# Fitting a nanobody to the loops of LAMTOR5

A site built largely from loops poses a mixed chemical problem. Its exposed backbone groups need hydrogen-bond partners when water is displaced, while its nonpolar side chains need a surface of matching shape. A nanobody (VHH) faced this problem on the Ragulator complex protein LAMTOR5.

Target sequence: MEATLEQHLEDTMKNPSIVGVLCTDSQGLNLGCRGTLSDEHAGVISVLAQQAAKLTSDPTDIPVVCLESDNGNIMIQKHDGITVAVHKMA

Starting nanobody: QVQLVESGGGSVQAGGSLRLSCAASGYTSGIITMAWFRQAPGKGDERVAVINTRNGRTNYADSVKGRFTISQDNAKNTVYLQMNSLKPEDTALYYCASEDKDDYGYYFLNWGQGTQVTVSS

This is the structural model for those sequences.
Amino acid sequence: MEATLEQHLEDTMKNPSIVGVLCTDSQGLNLGCRGTLSDEHAGVISVLAQQAAKLTSDPTDIPVVCLESDNGNIMIQKHDGITVAVHKMA
Amino acid sequence: QVQLVESGGGSVQAGGSLRLSCAASGYTSGIITMAWFRQAPGKGDERVAVINTRNGRTNYADSVKGRFTISQDNAKNTVYLQMNSLKPEDTALYYCASEDKDDYGYYFLNWGQGTQVTVSS
Repeated sequence: MEATLEQHLEDTMKNPSIVGVLCTDSQGLNLGCRGTLSDEHAGVISVLAQQAAKLTSDPTDIPVVCLESDNGNIMIQKHDGITVAVHKMA
Repeated sequence: QVQLVESGGGSVQAGGSLRLSCAASGYTSGIITMAWFRQAPGKGDERVAVINTRNGRTNYADSVKGRFTISQDNAKNTVYLQMNSLKPEDTALYYCASEDKDDYGYYFLNWGQGTQVTVSS
């Protein structure tokens, strides 16, 4: 999985509407990023995903956090210990 | 359903300027965003600029901020990339891409063939 992560990040950035992507592990460590999302965002993104998961009592109900602003939206989801954030231009 | 055709590439000395055009045809009413990417020899693709064609918002790669400007025609079928203060490291195949939504609600990515930009020192 780690061996193909860089390729996945590159492929994600080929969507013209996506301006940033970042992946973190369960401890908030930056596993890789591109564009508008960088190492400094990894901790905050991981914490947002972890706190959002507490809003559901069903561990199979994995929430998506959407931060909408004038610069587009950031979609954050935790899946199997990996948190992925995508910044899509408005 | 959308065809993208680039033009305006060529050779120029460092410090010079070029303006690229990307003309869209076909089902253009579904276009949401248009972007310029470049592919330099031995490197992966880099998105250099993007515009949301519906609201005019833009975003640029750090490597080109202040030097490149993306814009669109009032008809919204053509986007431009104004490239100023060109450097040899800007040498690449430049191509445009779009994200579109069709009448059935499906999202599509389209890619042009590209236009070569060569910057000599």

Every structure and every change in binding described here was computed, not measured. Residues are numbered sequentially along each chain, not by an antibody scheme. Each mutant was made from the working design, the best nanobody up to that point, and compared with it. All mutations lay in the binder's complementarity-determining regions (CDRs).

## Positions across the three CDRs

When the binder took on Thr33Met in CDR1 and Arg57Trp in CDR2, the predicted result was a loss of binding. Both mutations traded polar side chains for more hydrophobic ones. Neither the starting nanobody nor this mutant could be placed reliably on the target, so no contact explained the loss.

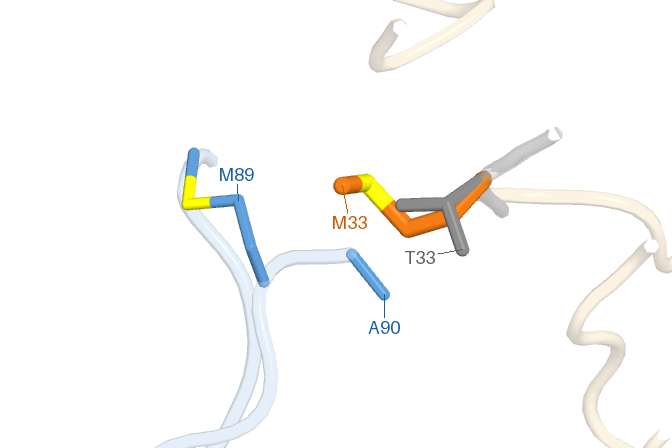
Thr33Met is shown beside target Met89 and Ala90, with the old side chain gray, the new one orange and target residues blue. These views use one predicted model apiece and draw its polar contacts as dashes; some don't hold up in repeat predictions, and the text doesn't count them.

The Val50Gly, Glu99Ser mutant lost affinity in the prediction. It lacked a branched side chain in CDR2 and a negative charge in CDR3. Its position on the target was uncertain, and the effects of the two removals could not be separated.

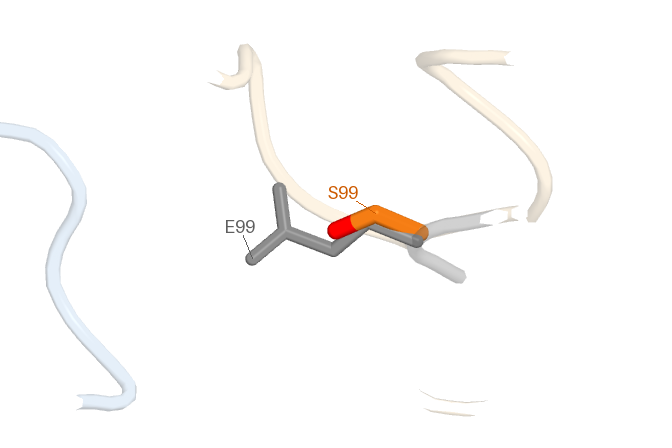
Glu99Ser is shown with no target residue near enough to draw.

The Leu109Ile mutant's modelled grip was no tighter or looser than before. This CDR3 mutation moved a branch point while preserving size and hydrophobicity. No dependable binding mode emerged, and the mutation was not kept.

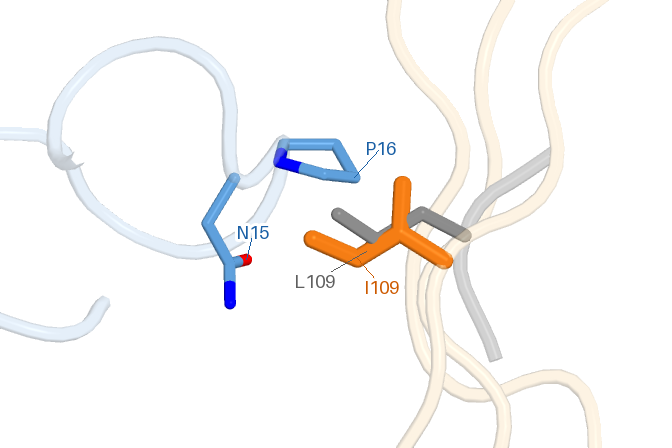
Leu109Ile is shown with target Asn15 and Pro16.

With Leu109Gln at the same position, the computed result was weaker binding. Since isoleucine had been tolerated and an amide had not, position 109 appeared to prefer a nonpolar side chain, although there were no trustworthy contacts to support that inference.

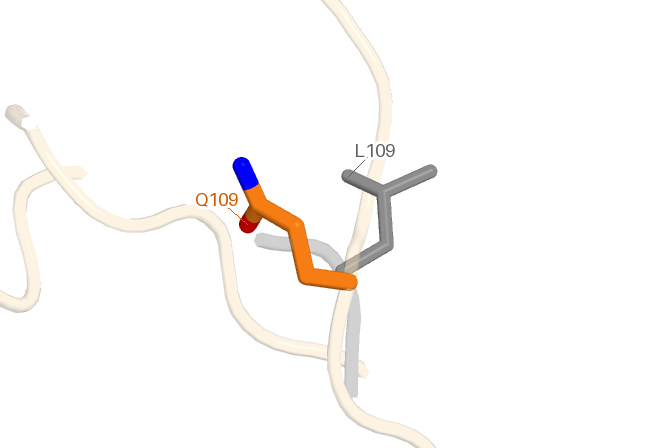
Leu109Gln is shown with no target residue within drawing range.

The mutant combining Val50Ile with Leu109Gln lost predicted affinity. It paired a slightly larger hydrocarbon in CDR2 with the glutamine that had been unfavorable alone. The complex remained poorly defined, and the starting nanobody was still the working design.

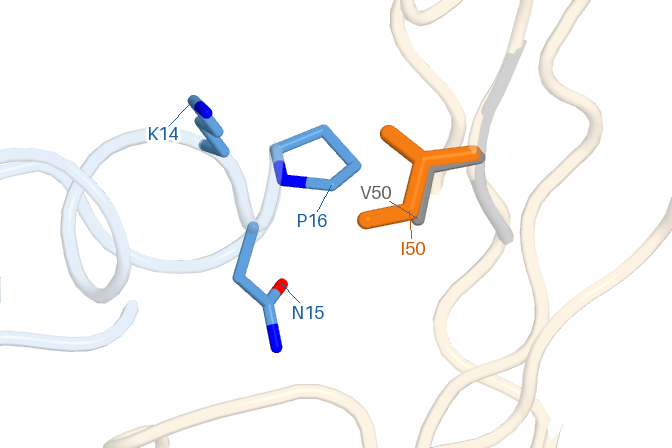
Val50Ile is shown with target Lys14, Asn15 and Pro16.

The Thr33Tyr mutant's predicted grip on the target was tighter than before, and the nanobody now settled into a well-defined position. Tyr33 of CDR1 lay against target Ser17, Lys88 and Met89 and formed a hydrogen bond to the Met89 backbone. Tyrosine reaches much farther than threonine and offers a broad ring tipped with a hydroxyl. It probably helped by spanning two separate parts of the target, the loop carrying Ser17 and the end of the chain. This mutant became the working design.

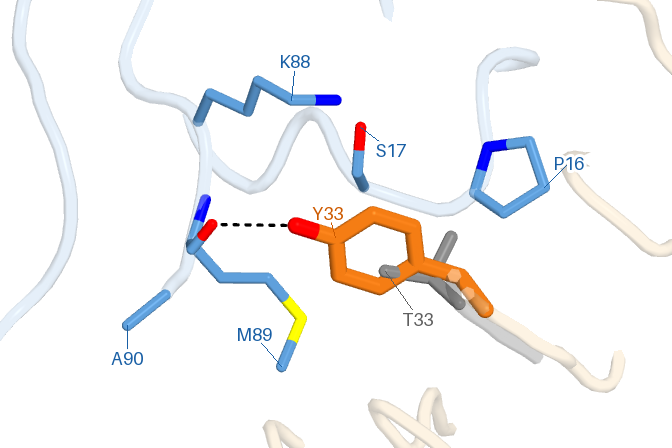
Thr33Tyr is shown with target Pro16, Ser17, Lys88, Met89 and Ala90.

Introducing Asn59Leu and Leu109Phe led to a predicted loss of binding. In the working design, Asn59 of CDR2 rested on target Val19, and Leu109 on target Asn15 and Pro16. The mutant could not be positioned with confidence. A rigid phenyl ring may have fitted poorly against the loop, but the leucine at position 59 could equally have been responsible.

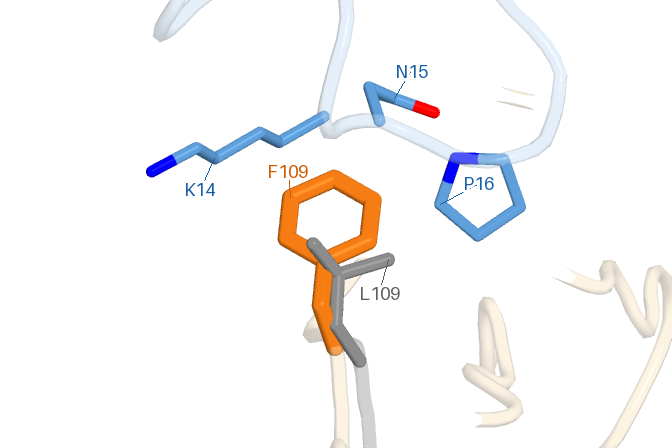
Leu109Phe is shown with target Lys14, Asn15 and Pro16.

The Tyr33Asn mutant lost a great deal of computed affinity, along with its defined placement. Asparagine can form hydrogen bonds, but it was probably too short to reach the backbone of target Met89 while also covering Ser17 and Lys88. Polarity alone seemed insufficient at position 33.

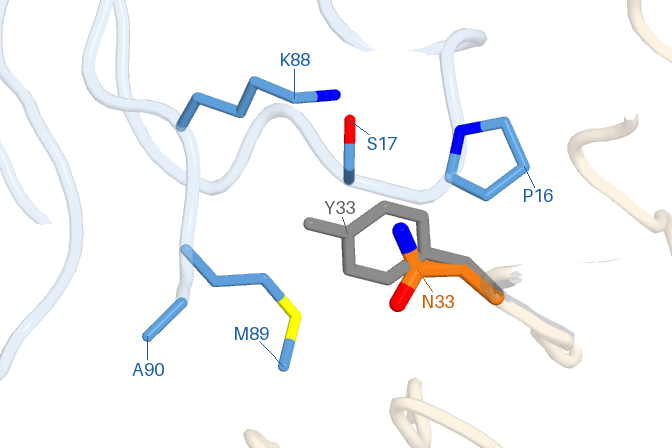
Tyr33Asn is shown with target Pro16, Ser17, Lys88, Met89 and Ala90.

## CDR2 and the target's C-terminal end

The Asn55Ser, Ser98Gly mutant's modelled grip was far looser than before. Asn55 of CDR2 had only grazed target Ala90, and Ser98 of CDR3 had only grazed target Pro16. Such light contacts did not explain so large a loss. Glycine may have made the base of CDR3 too flexible, but the mutant gave no reliable complex in which to check this.

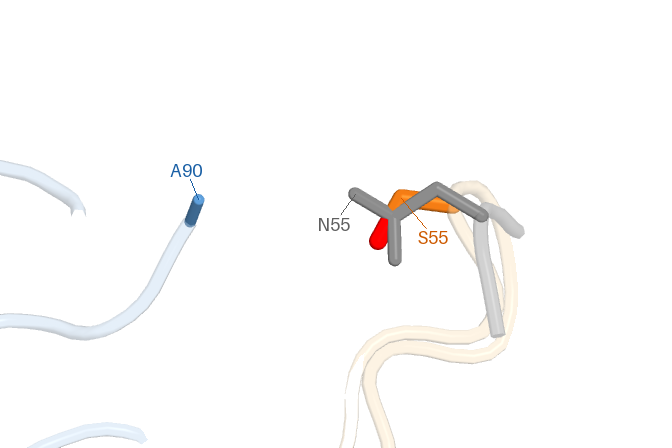
Asn55Ser is shown with target Ala90.

When the binder took on Arg57Trp and Ala97Ser, the result was a large predicted loss of binding. Arg57 had donated a hydrogen bond to the backbone of target Asp70 and leaned on Ala90, while Ala97 of CDR3 sat at the edge of target Pro16. The mutant's placement was uncertain. Either a bulky indole near the target's terminus or a hydroxyl beside the nonpolar proline ring could have been at fault.

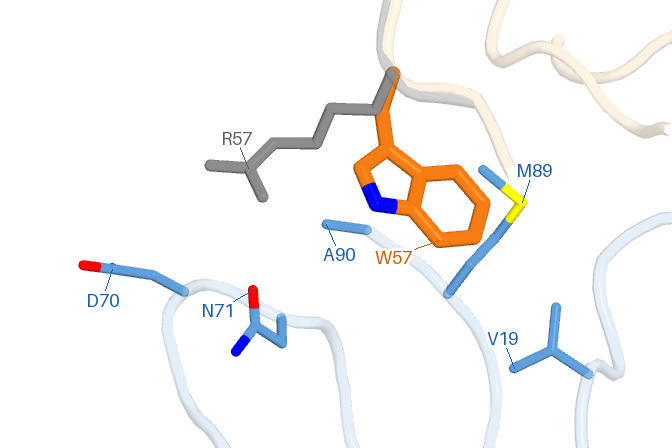
Arg57Trp is shown with target Val19, Asp70, Asn71, Met89 and Ala90.

The Arg57Phe mutant kept about the same predicted affinity. Phenylalanine preserved the packing against target Ala90 but could not form the hydrogen bond to Asp70. Neither that bond nor the positive charge therefore appeared essential. With nothing gained, the working design retained arginine.

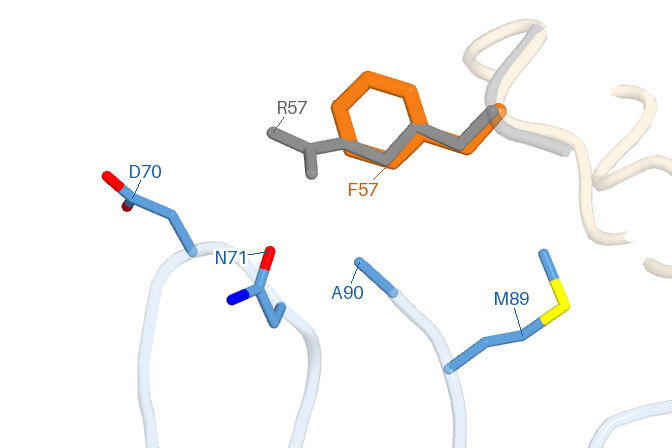
Arg57Phe is shown with target Asp70, Asn71, Met89 and Ala90.

The Val50Asn, Leu109Ile mutant's computed grip was far tighter than before. Val50 had offered only nonpolar contact to target Pro16 and Met89. Asn50 formed a hydrogen bond to the Pro16 backbone while fitting against Val19 and Met89. Proline has no backbone NH, but its carbonyl is a good acceptor for an asparagine amide. Ile109 touched target Asn15 and Pro16, as leucine had.

The interface also shifted elsewhere. Tyr33 gained contact with target Pro16, and framework residues Phe37 and Arg47 with target Met13. Arg47 gave up its hydrogen bonds to the target backbone at Pro16 and Ile18, as did Glu99 at Ser17. Asn50 was the likelier source of the gain, since Leu109Ile alone had been neutral, but that comparison predated Tyr33 and did not settle the matter. Both mutations entered the working design.

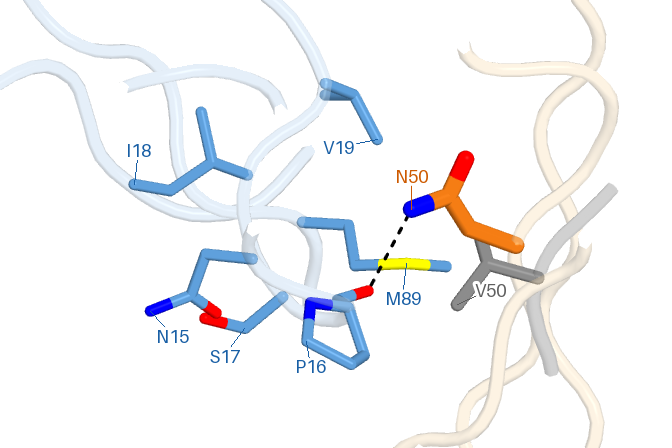
Val50Asn is shown with target residues Asn15 through Val19 and Met89.

## CDR1, CDR3 and the target's Pro16 loop

With Lys101Glu, the predicted result was essentially no change in binding. Neither side chain at this CDR3 position made lasting contact with the target, which probably explained why a charge reversal was tolerated. Binder Asn52 lost its packing against target Ala90, and binder Ala97 against target Pro16, without evident cost. The mutation was not carried forward.

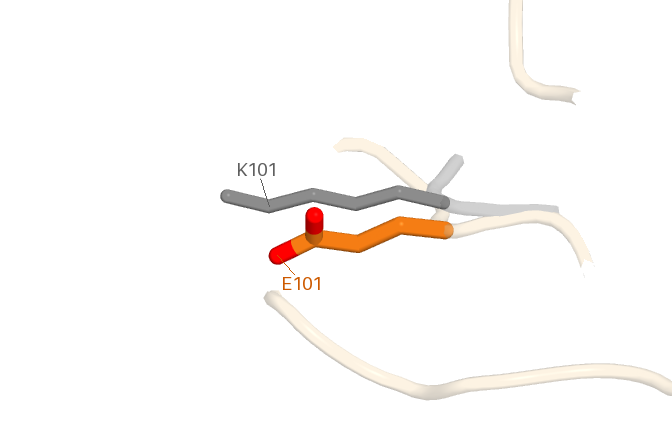
Lys101Glu is shown with no target residue close enough to include.

The Tyr33Arg, Ser98Tyr mutant lost much of its predicted affinity and had no dependable binding mode. Tyr33 had covered target Pro16, Ser17 and Met89 and bonded to the Met89 backbone, a role that a flexible, charged arginine might fill poorly. Ser98 had only brushed target Pro16, and a large ring there might have crowded CDR3. Either change could have accounted for the loss.

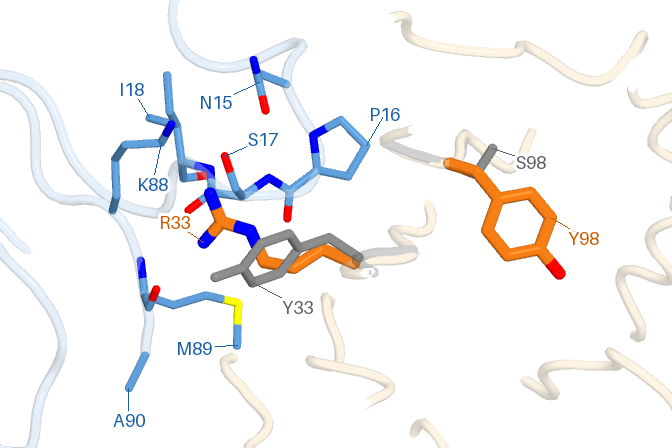
Tyr33Arg and Ser98Tyr are shown with target Asn15 through Ile18 and Lys88 through Ala90.

The Tyr33Phe, Asn59Asp mutant's modelled grip was about as tight as before. Phe33 still covered target Pro16, Ser17 and Met89, though it lacked the hydroxyl needed to bond to the Met89 backbone. Asp59 rested on target Val19 like the similarly shaped asparagine. The ring thus seemed to do much of the work at position 33, unless Asp59 had compensated for the missing bond. The working design was unchanged.

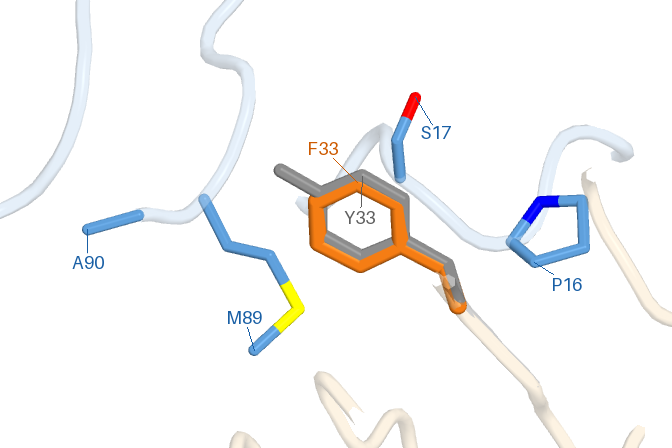
Tyr33Phe is shown with target Pro16, Ser17, Met89 and Ala90.

Introducing Tyr33His and Ala35Val into CDR1 brought a large computed loss of binding. His33 touched the same target residues as tyrosine but made no hydrogen bond to Met89. Val35, like alanine, met target Pro16, while binder Ala97 lost its contact with that proline. The larger valine may have displaced the proline, or the smaller, more polar imidazole may have packed less well.

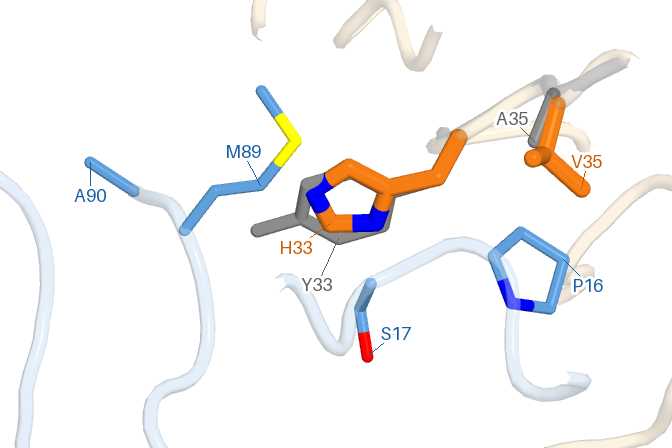
Tyr33His and Ala35Val are shown with target Pro16, Ser17, Met89 and Ala90.

The Glu99His mutant lost predicted affinity sharply. Glu99 of CDR3 had formed hydrogen bonds to target Asn15 and Ser17 while lying against Pro16 between them. With histidine, the nanobody no longer had a well-defined position. A carboxylate on a flexible stem can accept hydrogen bonds from both sides of the proline, an arrangement that an imidazole probably could not reproduce.

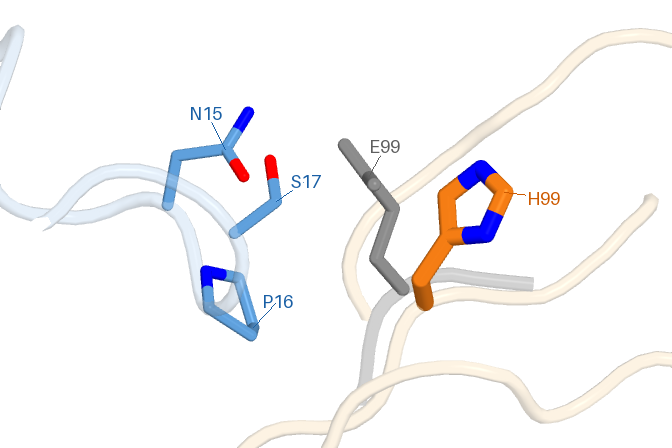
Glu99His is shown with target Asn15, Pro16 and Ser17.

## The residues facing target Met89 and Ala90

The Tyr33Phe, Ile51Val mutant's predicted grip was far looser than before. Phe33 lay against target Pro16, Ser17, Met89 and Ala90, without tyrosine's hydrogen bond. Position 51 of CDR2 only skimmed target Met89 with either side chain. Nearby, however, binder Arg47 lost contact with target Met13 and Val19, and Asn50 with Val19. Because Phe33 had been tolerated alongside Asp59, shortening Ile51 may have disturbed the support beneath these neighbors, although that mutation was never examined alone.

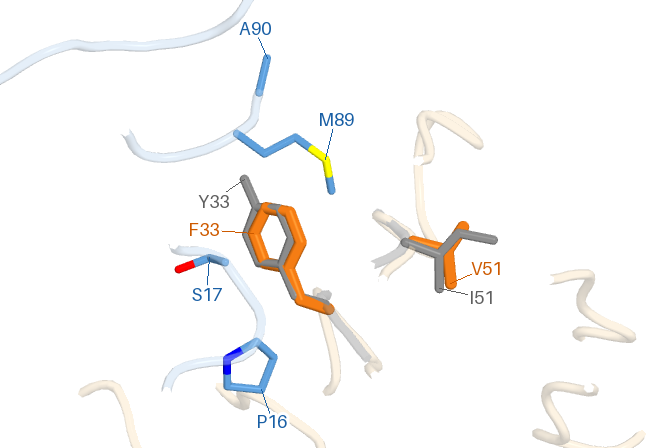
Tyr33Phe and Ile51Val are shown with target Pro16, Ser17, Met89 and Ala90.

When the binder took on Arg57Asn and Tyr106Lys, the predicted result was an improvement in binding. Arg57 had bonded to the backbone of target Asp70 and rested on Ala90, whereas Asn57 made only glancing contact with Met89 and Ala90. Position 106 of CDR3 had no persistent target contact as either tyrosine or lysine. The contacts did not explain the gain, and neither mutation could be given sole credit. Both were kept.

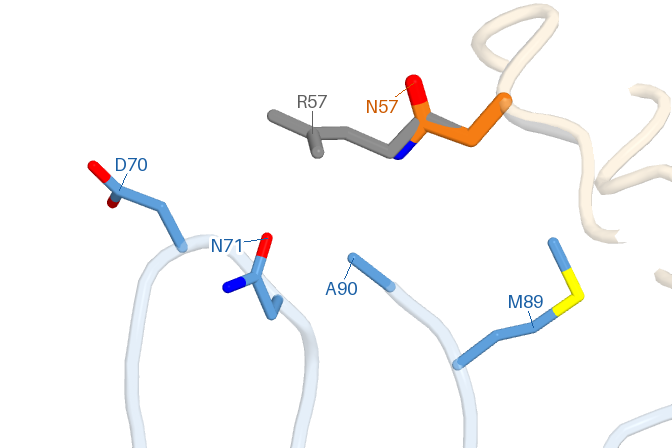
Arg57Asn is shown with target Asp70, Asn71, Met89 and Ala90.

## The interface as a whole

The best design carried Thr33Tyr, Val50Asn, Arg57Asn, Tyr106Lys and Leu109Ile. It was predicted to bind far better than the starting nanobody, through a confidently modelled interface.

Final nanobody: QVQLVESGGGSVQAGGSLRLSCAASGYTSGIIYMAWFRQAPGKGDERVANINTRNGNTNYADSVKGRFTISQDNAKNTVYLQMNSLKPEDTALYYCASEDKDDYGKYFINWGQGTQVTVSS

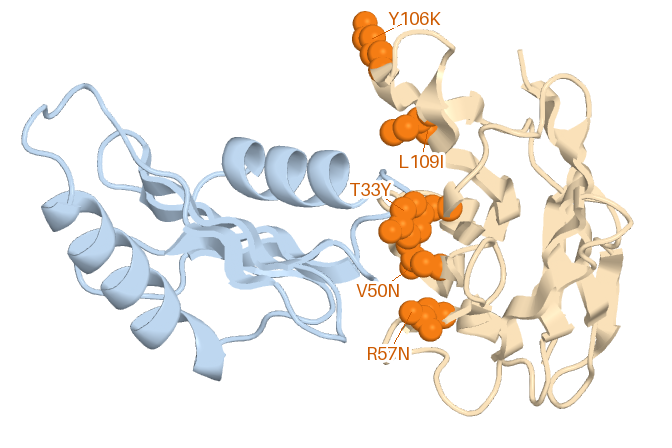
The whole final complex is shown with the target pale blue, the binder pale orange and the side chains that differ from the start as orange spheres.

The predictions favored a binder that surrounded target Pro16 while also holding Met89. Position 33 linked the two and was best served by a six-membered aromatic ring, most dependably tyrosine. Asparagine at position 50 supplied a hydrogen bond to the proline's backbone, and glutamate at 99 engaged the flanking Asn15 and Ser17. Alanines at 35 and 97 and an aliphatic side chain at 109 completed the packing around the proline.

Around this center, binder Phe37 and Arg47 covered target Met13, and Arg47 and Asn59 met target Val19. Target Lys14 lay against Phe37 and Trp111 and formed a salt bridge with Asp45, while binder Asn52 bonded to the backbone of target Ala90. The framework positions and Asn52 were never mutated, so their preferences remained unknown. Position 57 did not need arginine, and position 101 accepted either charge.

The predictions most clearly disfavored asparagine at 33, histidine at 99 and glutamine at 109, each examined alone. Paired mutations gave less certain grounds for avoiding tryptophan at 57, larger side chains at 35 and 97, a shorter one at 51 and replacement of Ser98. Overall, they favored compact packing around the target's proline, an aromatic ring reaching toward its C-terminal end, and polar side chains placed to satisfy the loop's hydrogen-bonding groups.